# Shaping a minibinder against a *Theileria orientalis* protein

The target is a ribosomal protein/NADH dehydrogenase domain-containing protein from *Theileria orientalis*, possibly just one domain of it.

Target sequence: MIHPRRLDRIIHASPLSLKYISKVTLRFSNENKLAKSFVRDYFPLMAHENPHIQFHNKCVENKPEHCVIHLEDGSSRVFNLRFYLYPQQLMQRILDLNDD

The binder is an 81-residue miniprotein that starts as: SNELYERAKKNGTLIFSKEEPLYEVKGFYDKKEGTLYIFIRPKERPGVILLALMIPKEQLKKLIPHIKYEEVKKRLEEVLQ

This is the structural model for those sequences.
């Protein structure tokens, strides 16, 4: 069930607002099409809407592939990229985390 | 994904349309399916769907009281009658 606050933000034209996130770090191999698509299609829009967020990506080989989300309170959350088939799923997880 | 957008656009009633500098947001209500579809699409790549939400009628009824944008709230109340 979508959170009521998120629905209102989407309708009010703030669907990519990530107010409580301070840093996004994406580690992936060159063969990871989901991660490459996420950097290409999502990072520019997220950065435009959220100038306070630092974005980093790093190409790695033979290492775990993660998206690490750092929150303004100093906590962090790690998303393993293996669990996602589509970049929309990762974006949804990031939005869910920001709304918690 | 783009096929879902075109079907929702064809079959649904436009509830809201918002233009942002880099993307657009559109909501369509399909009365036959009883589903609100919301799509977020980049303006430079319209075949790409950044986010798609499908909100069934029963969930939508629970969400409407929390909507602050009155014009959209009224349109949703009307299509759910």

The site spans three stretches of the target: the N-terminal segment from M1 to L16, helical residues from R40 to E49, and helical residues from Q88 to L95. Each mixes hydrophobic and polar side chains.

All structures and binding changes described here are computational predictions, not observations. Each variant is made from, and compared with, the best design so far, called the incumbent.

## 1. L50→F

With L50→F, in the binder's fourth strand, predicted affinity falls. Leucine rests against target D41, Y42 and L45, and its backbone hydrogen-bonds to Y42. Phenylalanine reaches further, to target L16, Q88 and M91, but gives up D41 and the hydrogen bond, while binder L51 loses target M91. The larger ring probably shifts the strand, so touching more residues need not mean fitting better. The starting design remains the incumbent.

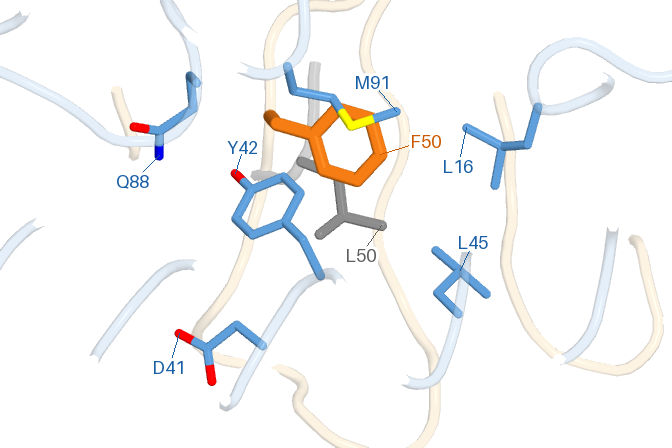
L50→F, with the old side chain gray, the new one orange, and target L16, D41, Y42, L45, Q88 and M91 blue. The close-ups each come from a single predicted structure, whose polar contacts are dashed; some don't hold up in repeat predictions, and the text doesn't count them.

## 2. V72→I

V72→I, in the binder's third helix, leaves predicted affinity about the same. Both side chains touch target I11, and the extra carbon finds no new partner. Valine stays.

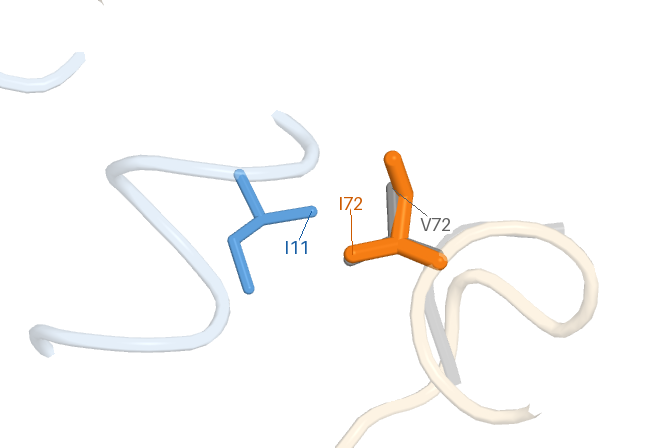
V72→I beside target I11.

## 3. L53→Y

L53→Y, in the fourth strand, is expected to help. Leucine only grazes target I2, I10 and Q92. Tyrosine lies against these and R6, and hydrogen-bonds to Q92. Nearby, binder V25 gains target P15 and binder L51 gains Q92, although binder K62 loses target M1.

Tyrosine appears to suit this mixed surface, spanning the gap with a hydrophobic ring and offering a hydroxyl for polar contact. This variant becomes the incumbent.

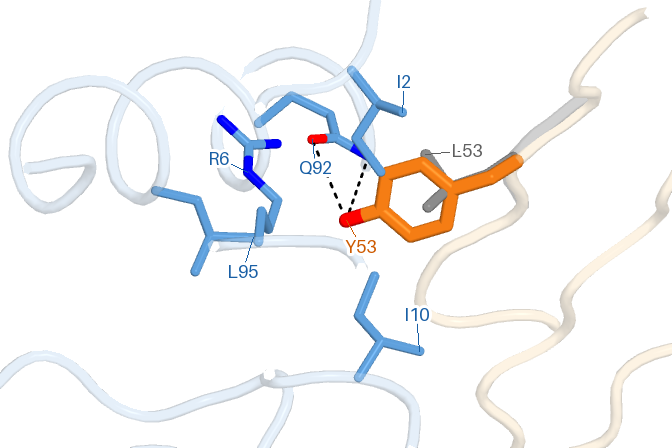
L53→Y among target I2, R6, I10, Q92 and L95.

## 4. K18→E, L51→S, L63→V and Y69→R

Together, K18→E, L51→S, L63→V and Y69→R are expected to hurt greatly. In the incumbent, first-strand K18 hydrogen-bonds to the target backbone at I10 and A13, and fourth-strand L51 covers target M91, Q92 and L95. L63, in the second helix, meets target M1, I2, P4 and L7, while loop residue Y69 touches target I11 and H12.

The variant cannot be placed reliably on the target, so its contacts are unknown. Shrinking both leucines plausibly removes useful hydrophobic surface, but no single change can be blamed. None is kept.

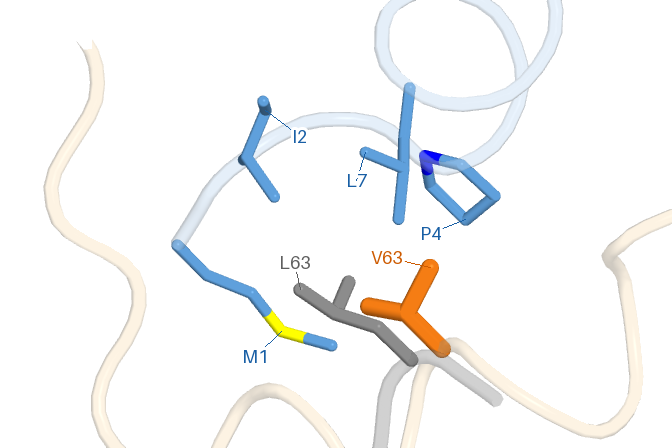
L63→V with target M1, I2, P4 and L7.

## 5. K68→S

Predicted affinity rises with K68→S, in the loop between the binder's second and third helices. Lysine leans against target D8 and hydrogen-bonds to it through the backbone, but forms no salt bridge. Serine keeps the backbone bond and adds one from its side chain, while binder R45 loses its packing against target R40.

A short hydroxyl in the right place seems to serve this aspartate better than a long, flexible side chain of opposite charge. S68 joins the incumbent.

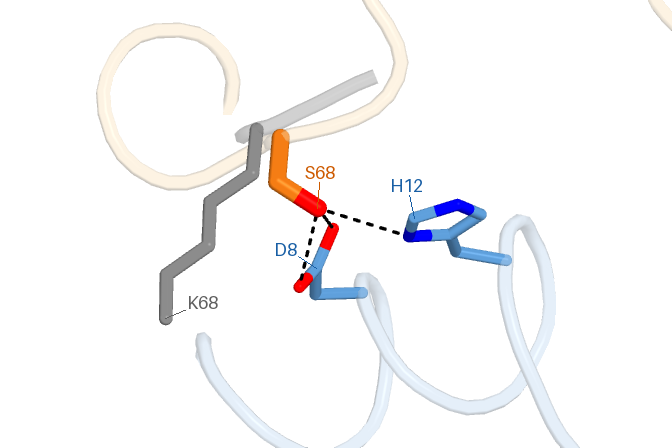
K68→S near target D8 and H12.

## 6. E20→K, L22→G, P42→K and Y69→S

The combination of E20→K, L22→G, P42→K and Y69→S is expected to help. Neither E20, in the first strand, nor P42, in the third, has a stable target partner in the incumbent. Now K20 touches target A13 and hydrogen-bonds to its backbone, and K42 forms a salt bridge with target D41.

The loop changes give up contact: position 22 largely withdraws from target L45 and H48, and position 69 from target I11 and H12. Binder F16 gains target I10, binder K18 trades its hydrogen bonds for packing against target A13, and binder Y23 loses a bond to target S14. The new lysine contacts may outweigh these losses, though neither is tested alone. All four changes are carried forward.

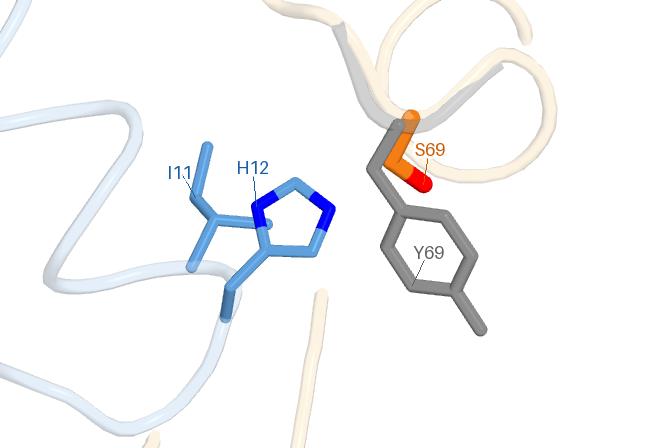
Y69→S beside target I11 and H12.

## 7. K18→R, K20→R, V25→A and I67→K

Predicted affinity falls sharply with K18→R, K20→R, V25→A and I67→K. The arginines leave target A13 for new partners: R18 bonds to the backbone of target I11, and R20 forms a salt bridge with target E49.

Meanwhile, second-strand position 25 loses most of its hold on target I10 and P15, and loop position 67 lets go of target L7 and I11. Binder L51, I55 and H66 lose contacts too. The new polar interactions probably cannot repay so much lost packing. The incumbent stands.

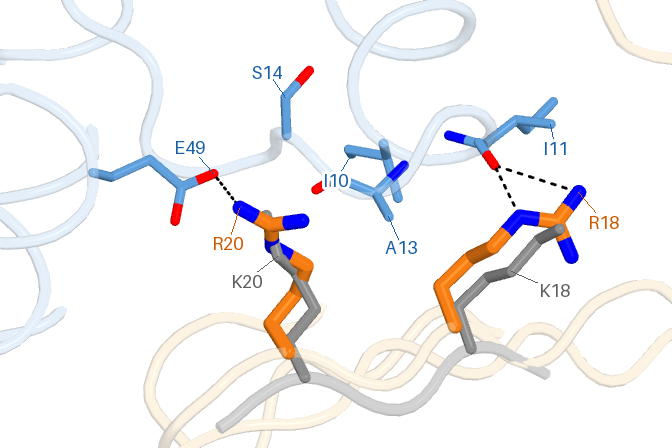
K20→R and K18→R with target I10, I11, A13, S14 and E49.

## 8. Y53→L

The reversal Y53→L is expected to hurt badly. Leucine again only brushes target I2, I10 and Q92, without the R6 contact or the hydrogen bond to Q92. Binder L51 also loses Q92. Tyrosine thus still matters in the model after the intervening changes, and it stays.

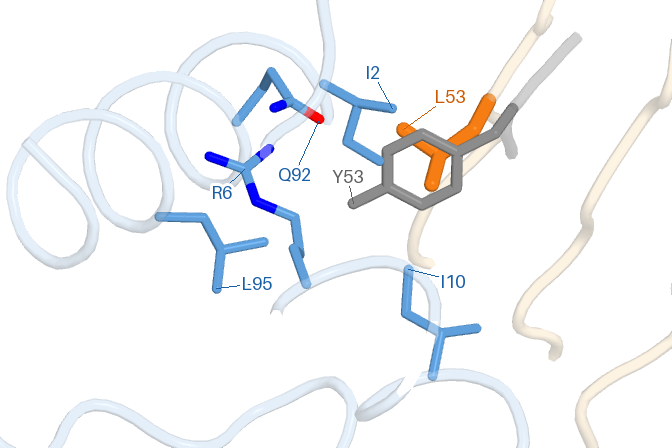
Y53→L among target I2, R6, I10, Q92 and L95.

## 9. Y53→I

With Y53→I, predicted affinity falls steeply. Isoleucine retains only target I2, losing R6, I10 and Q92, and binder L51 again parts from Q92. As with leucine, hydrophobicity seems insufficient without tyrosine's reach or hydrogen bond, although these variants do not separate the two properties. The incumbent is unchanged.

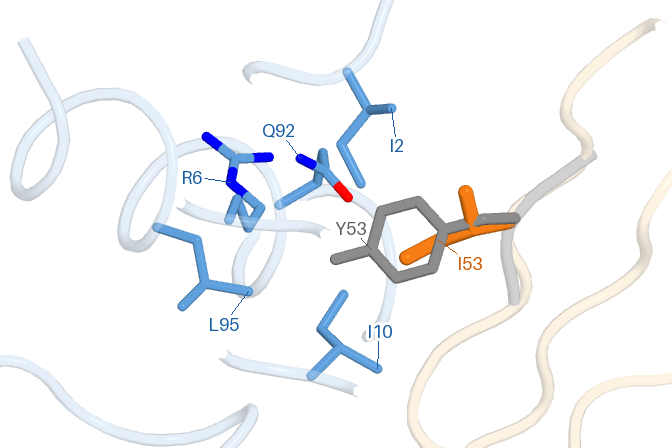
Y53→I with target I2, R6, I10, Q92 and L95.

## 10. L50→N

L50→N brings a large fall in predicted affinity. Asparagine preserves the backbone bond to target Y42 and still touches Y42 and L45, but loses D41. Binder Y53 also loses target R6, and binder I55 loses target L7.

A polar amide is probably costly to bury against this largely hydrophobic patch. Taken with the phenylalanine variant, this suggests that both shape and nonpolar character count here. Leucine is retained.

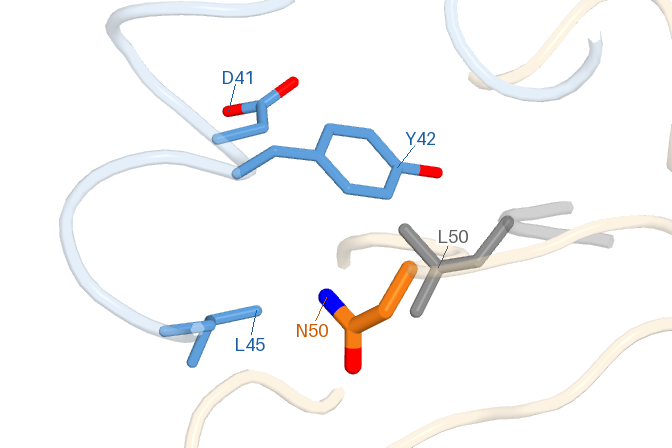
L50→N against target D41, Y42 and L45.

## 11. I67→V

The loop change I67→V is expected to hurt. Isoleucine bridges target L7 and I11, a helical turn apart, whereas valine reaches only I11. Binder I55 also loses L7. Leaving that leucine less covered likely costs more than is gained elsewhere, including a hydrogen bond from binder S68 to target H12. The change is dropped.

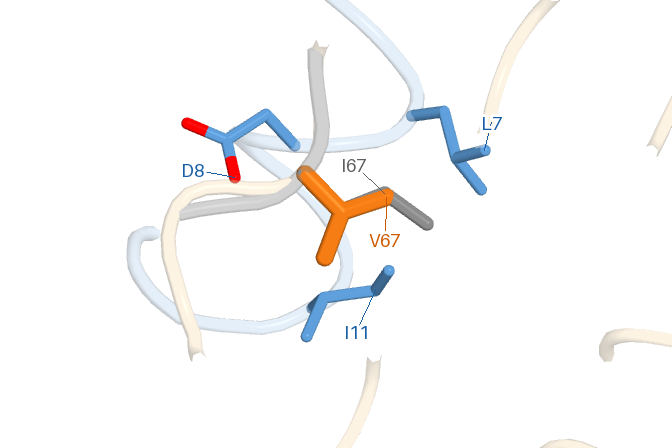
I67→V beside target L7, D8 and I11.

## 12. I67→M

For I67→M, predicted affinity falls. Methionine touches target L7 and I11 just as isoleucine does, so these contacts do not explain the result. Contacts along the binder's first strand rearrange, with both gains and losses. One possibility is that isoleucine combines the reach that valine lacks with the rigidity that methionine lacks. I67 stays.

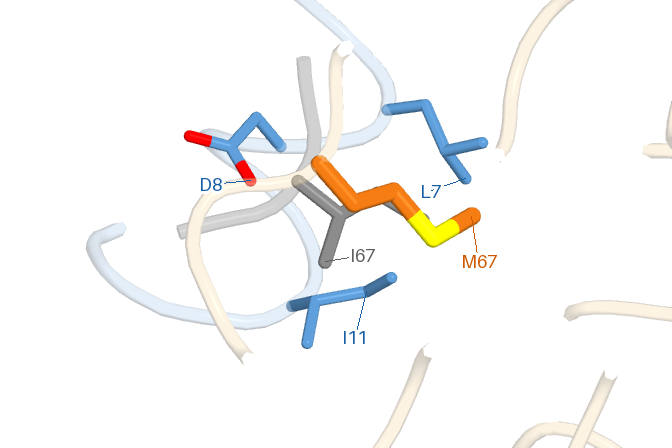
I67→M with target L7, D8 and I11.

## 13. H66→M

H66→M, in the second helix, is expected to make little difference. Either side chain rests on target P4, suggesting that this contact tolerates quite different chemistry. The incumbent keeps histidine.

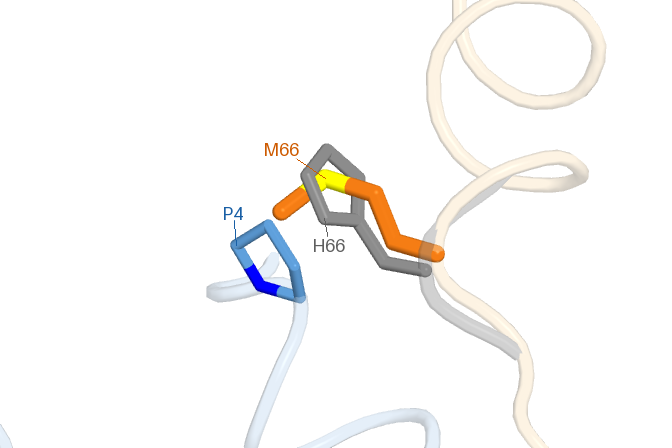
H66→M next to target P4.

## 14. K20→Y, S68→T, S69→D and E70→P

When K20→Y, S68→T, S69→D and E70→P are combined, predicted affinity falls far below the incumbent's. Y20 keeps the bond to target A13's backbone and adds contact with target P15, and T68 keeps the bonds to target D8. Position 69 remains marginal, and position 70 has no lasting target contact. Binder K18 loses A13, and binder L51 loses target Q92.

These contacts do not readily explain so large a fall. Binder D69 might repel target D8, or proline might disturb the start of the third helix. None of the changes is carried forward.

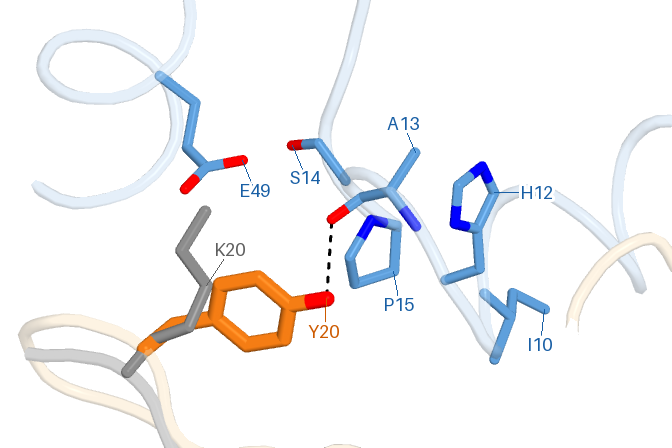
K20→Y near target I10, H12, A13, S14, P15 and E49.

## 15. I40→D, R45→K, I55→V and Q59→L

I40→D, R45→K, I55→V and Q59→L are together expected to hurt severely. Third-strand position 40 loses target P15, and loop position 45 loses its salt bridge to target D41 despite staying positive. Fourth-strand I55 covers target I2 and L7, whereas valine hardly reaches I2. Position 59, in the second helix, still touches target M1.

Binder Y23 also loses P15 and its hydrogen bond to target E49. A charge placed near a nonpolar surface and the shorter side chains could each contribute. The incumbent holds.

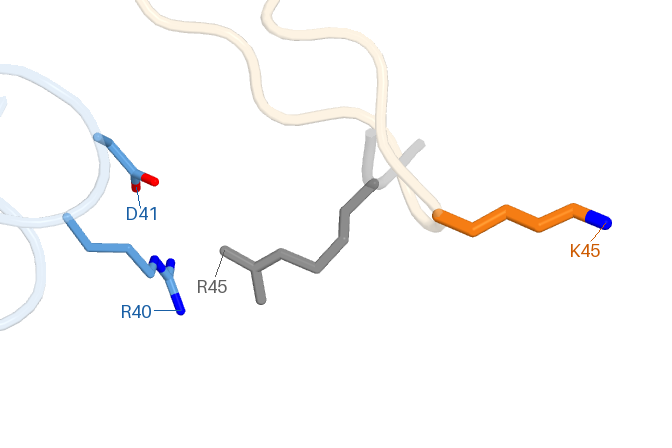
R45→K with target R40 and D41.

## 16. K20→I, R45→Q, Y53→F and S68→F

With K20→I, R45→Q, Y53→F and S68→F, predicted affinity falls greatly. No trustworthy bound arrangement emerges, so only the old contacts can guide us. The replacements remove the groups that hydrogen-bond to target A13, Q92 and D8, and a charge that pairs with target D41. Their combined loss is a plausible cause, but it does not isolate the value of the tyrosine hydroxyl. The variant is set aside.

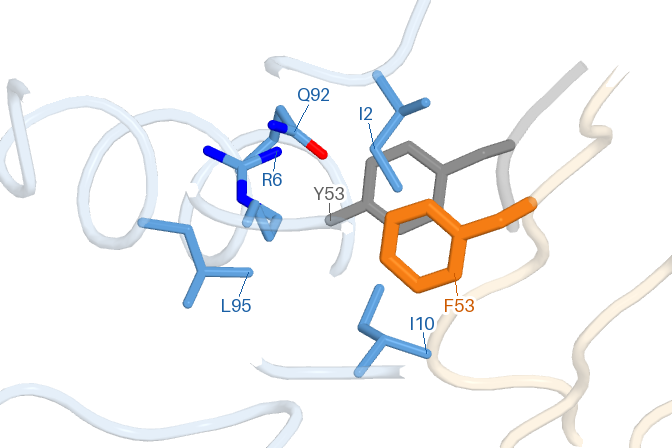
Y53→F among target I2, R6, I10, Q92 and L95.

## The resulting design

The best design overall is variant 6, which carries E20→K, L22→G, P42→K, L53→Y, K68→S and Y69→S. Its predicted affinity is far above the starting design's, and its interface is modelled with confidence.

Final sequence: SNELYERAKKNGTLIFSKEKPGYEVKGFYDKKEGTLYIFIRKKERPGVILLAYMIPKEQLKKLIPHISSEEVKKRLEEVLQ

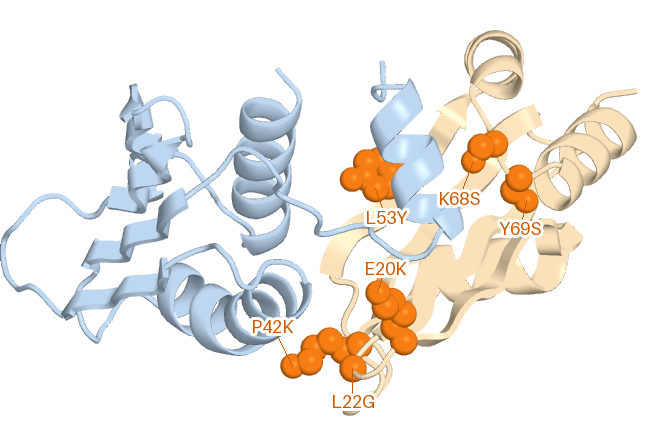
The final complex, with the target pale blue, the binder pale orange, and side chains that differ from the start as orange spheres.

## What this target wants from a binder

The predictions favor closely fitted hydrophobic side chains supported by well-placed hydrogen bonds. Single changes give the clearest preferences: tyrosine at binder position 53 to span target I2, R6, I10 and Q92; leucine at 50 against target Y42 and L45; isoleucine at 67 across target L7 and I11; and serine at 68 to bond with target D8.

Less certainly, because the evidence comes from grouped changes, they favor keeping binder V25, I40, L51, I55 and L63 as hydrophobic contacts. The same caution applies to K20 near the backbone of target A13, and to K42 and R45 facing target D41. Binder positions 66 and 72 tolerate the replacements tried.

The predictions argue against smaller aliphatic residues at 53, an aromatic ring or a polar amide at 50, and a shorter or more flexible side chain at 67. They also discourage trading established hydrophobic packing around target L7, I10 and P15 for polar contacts elsewhere.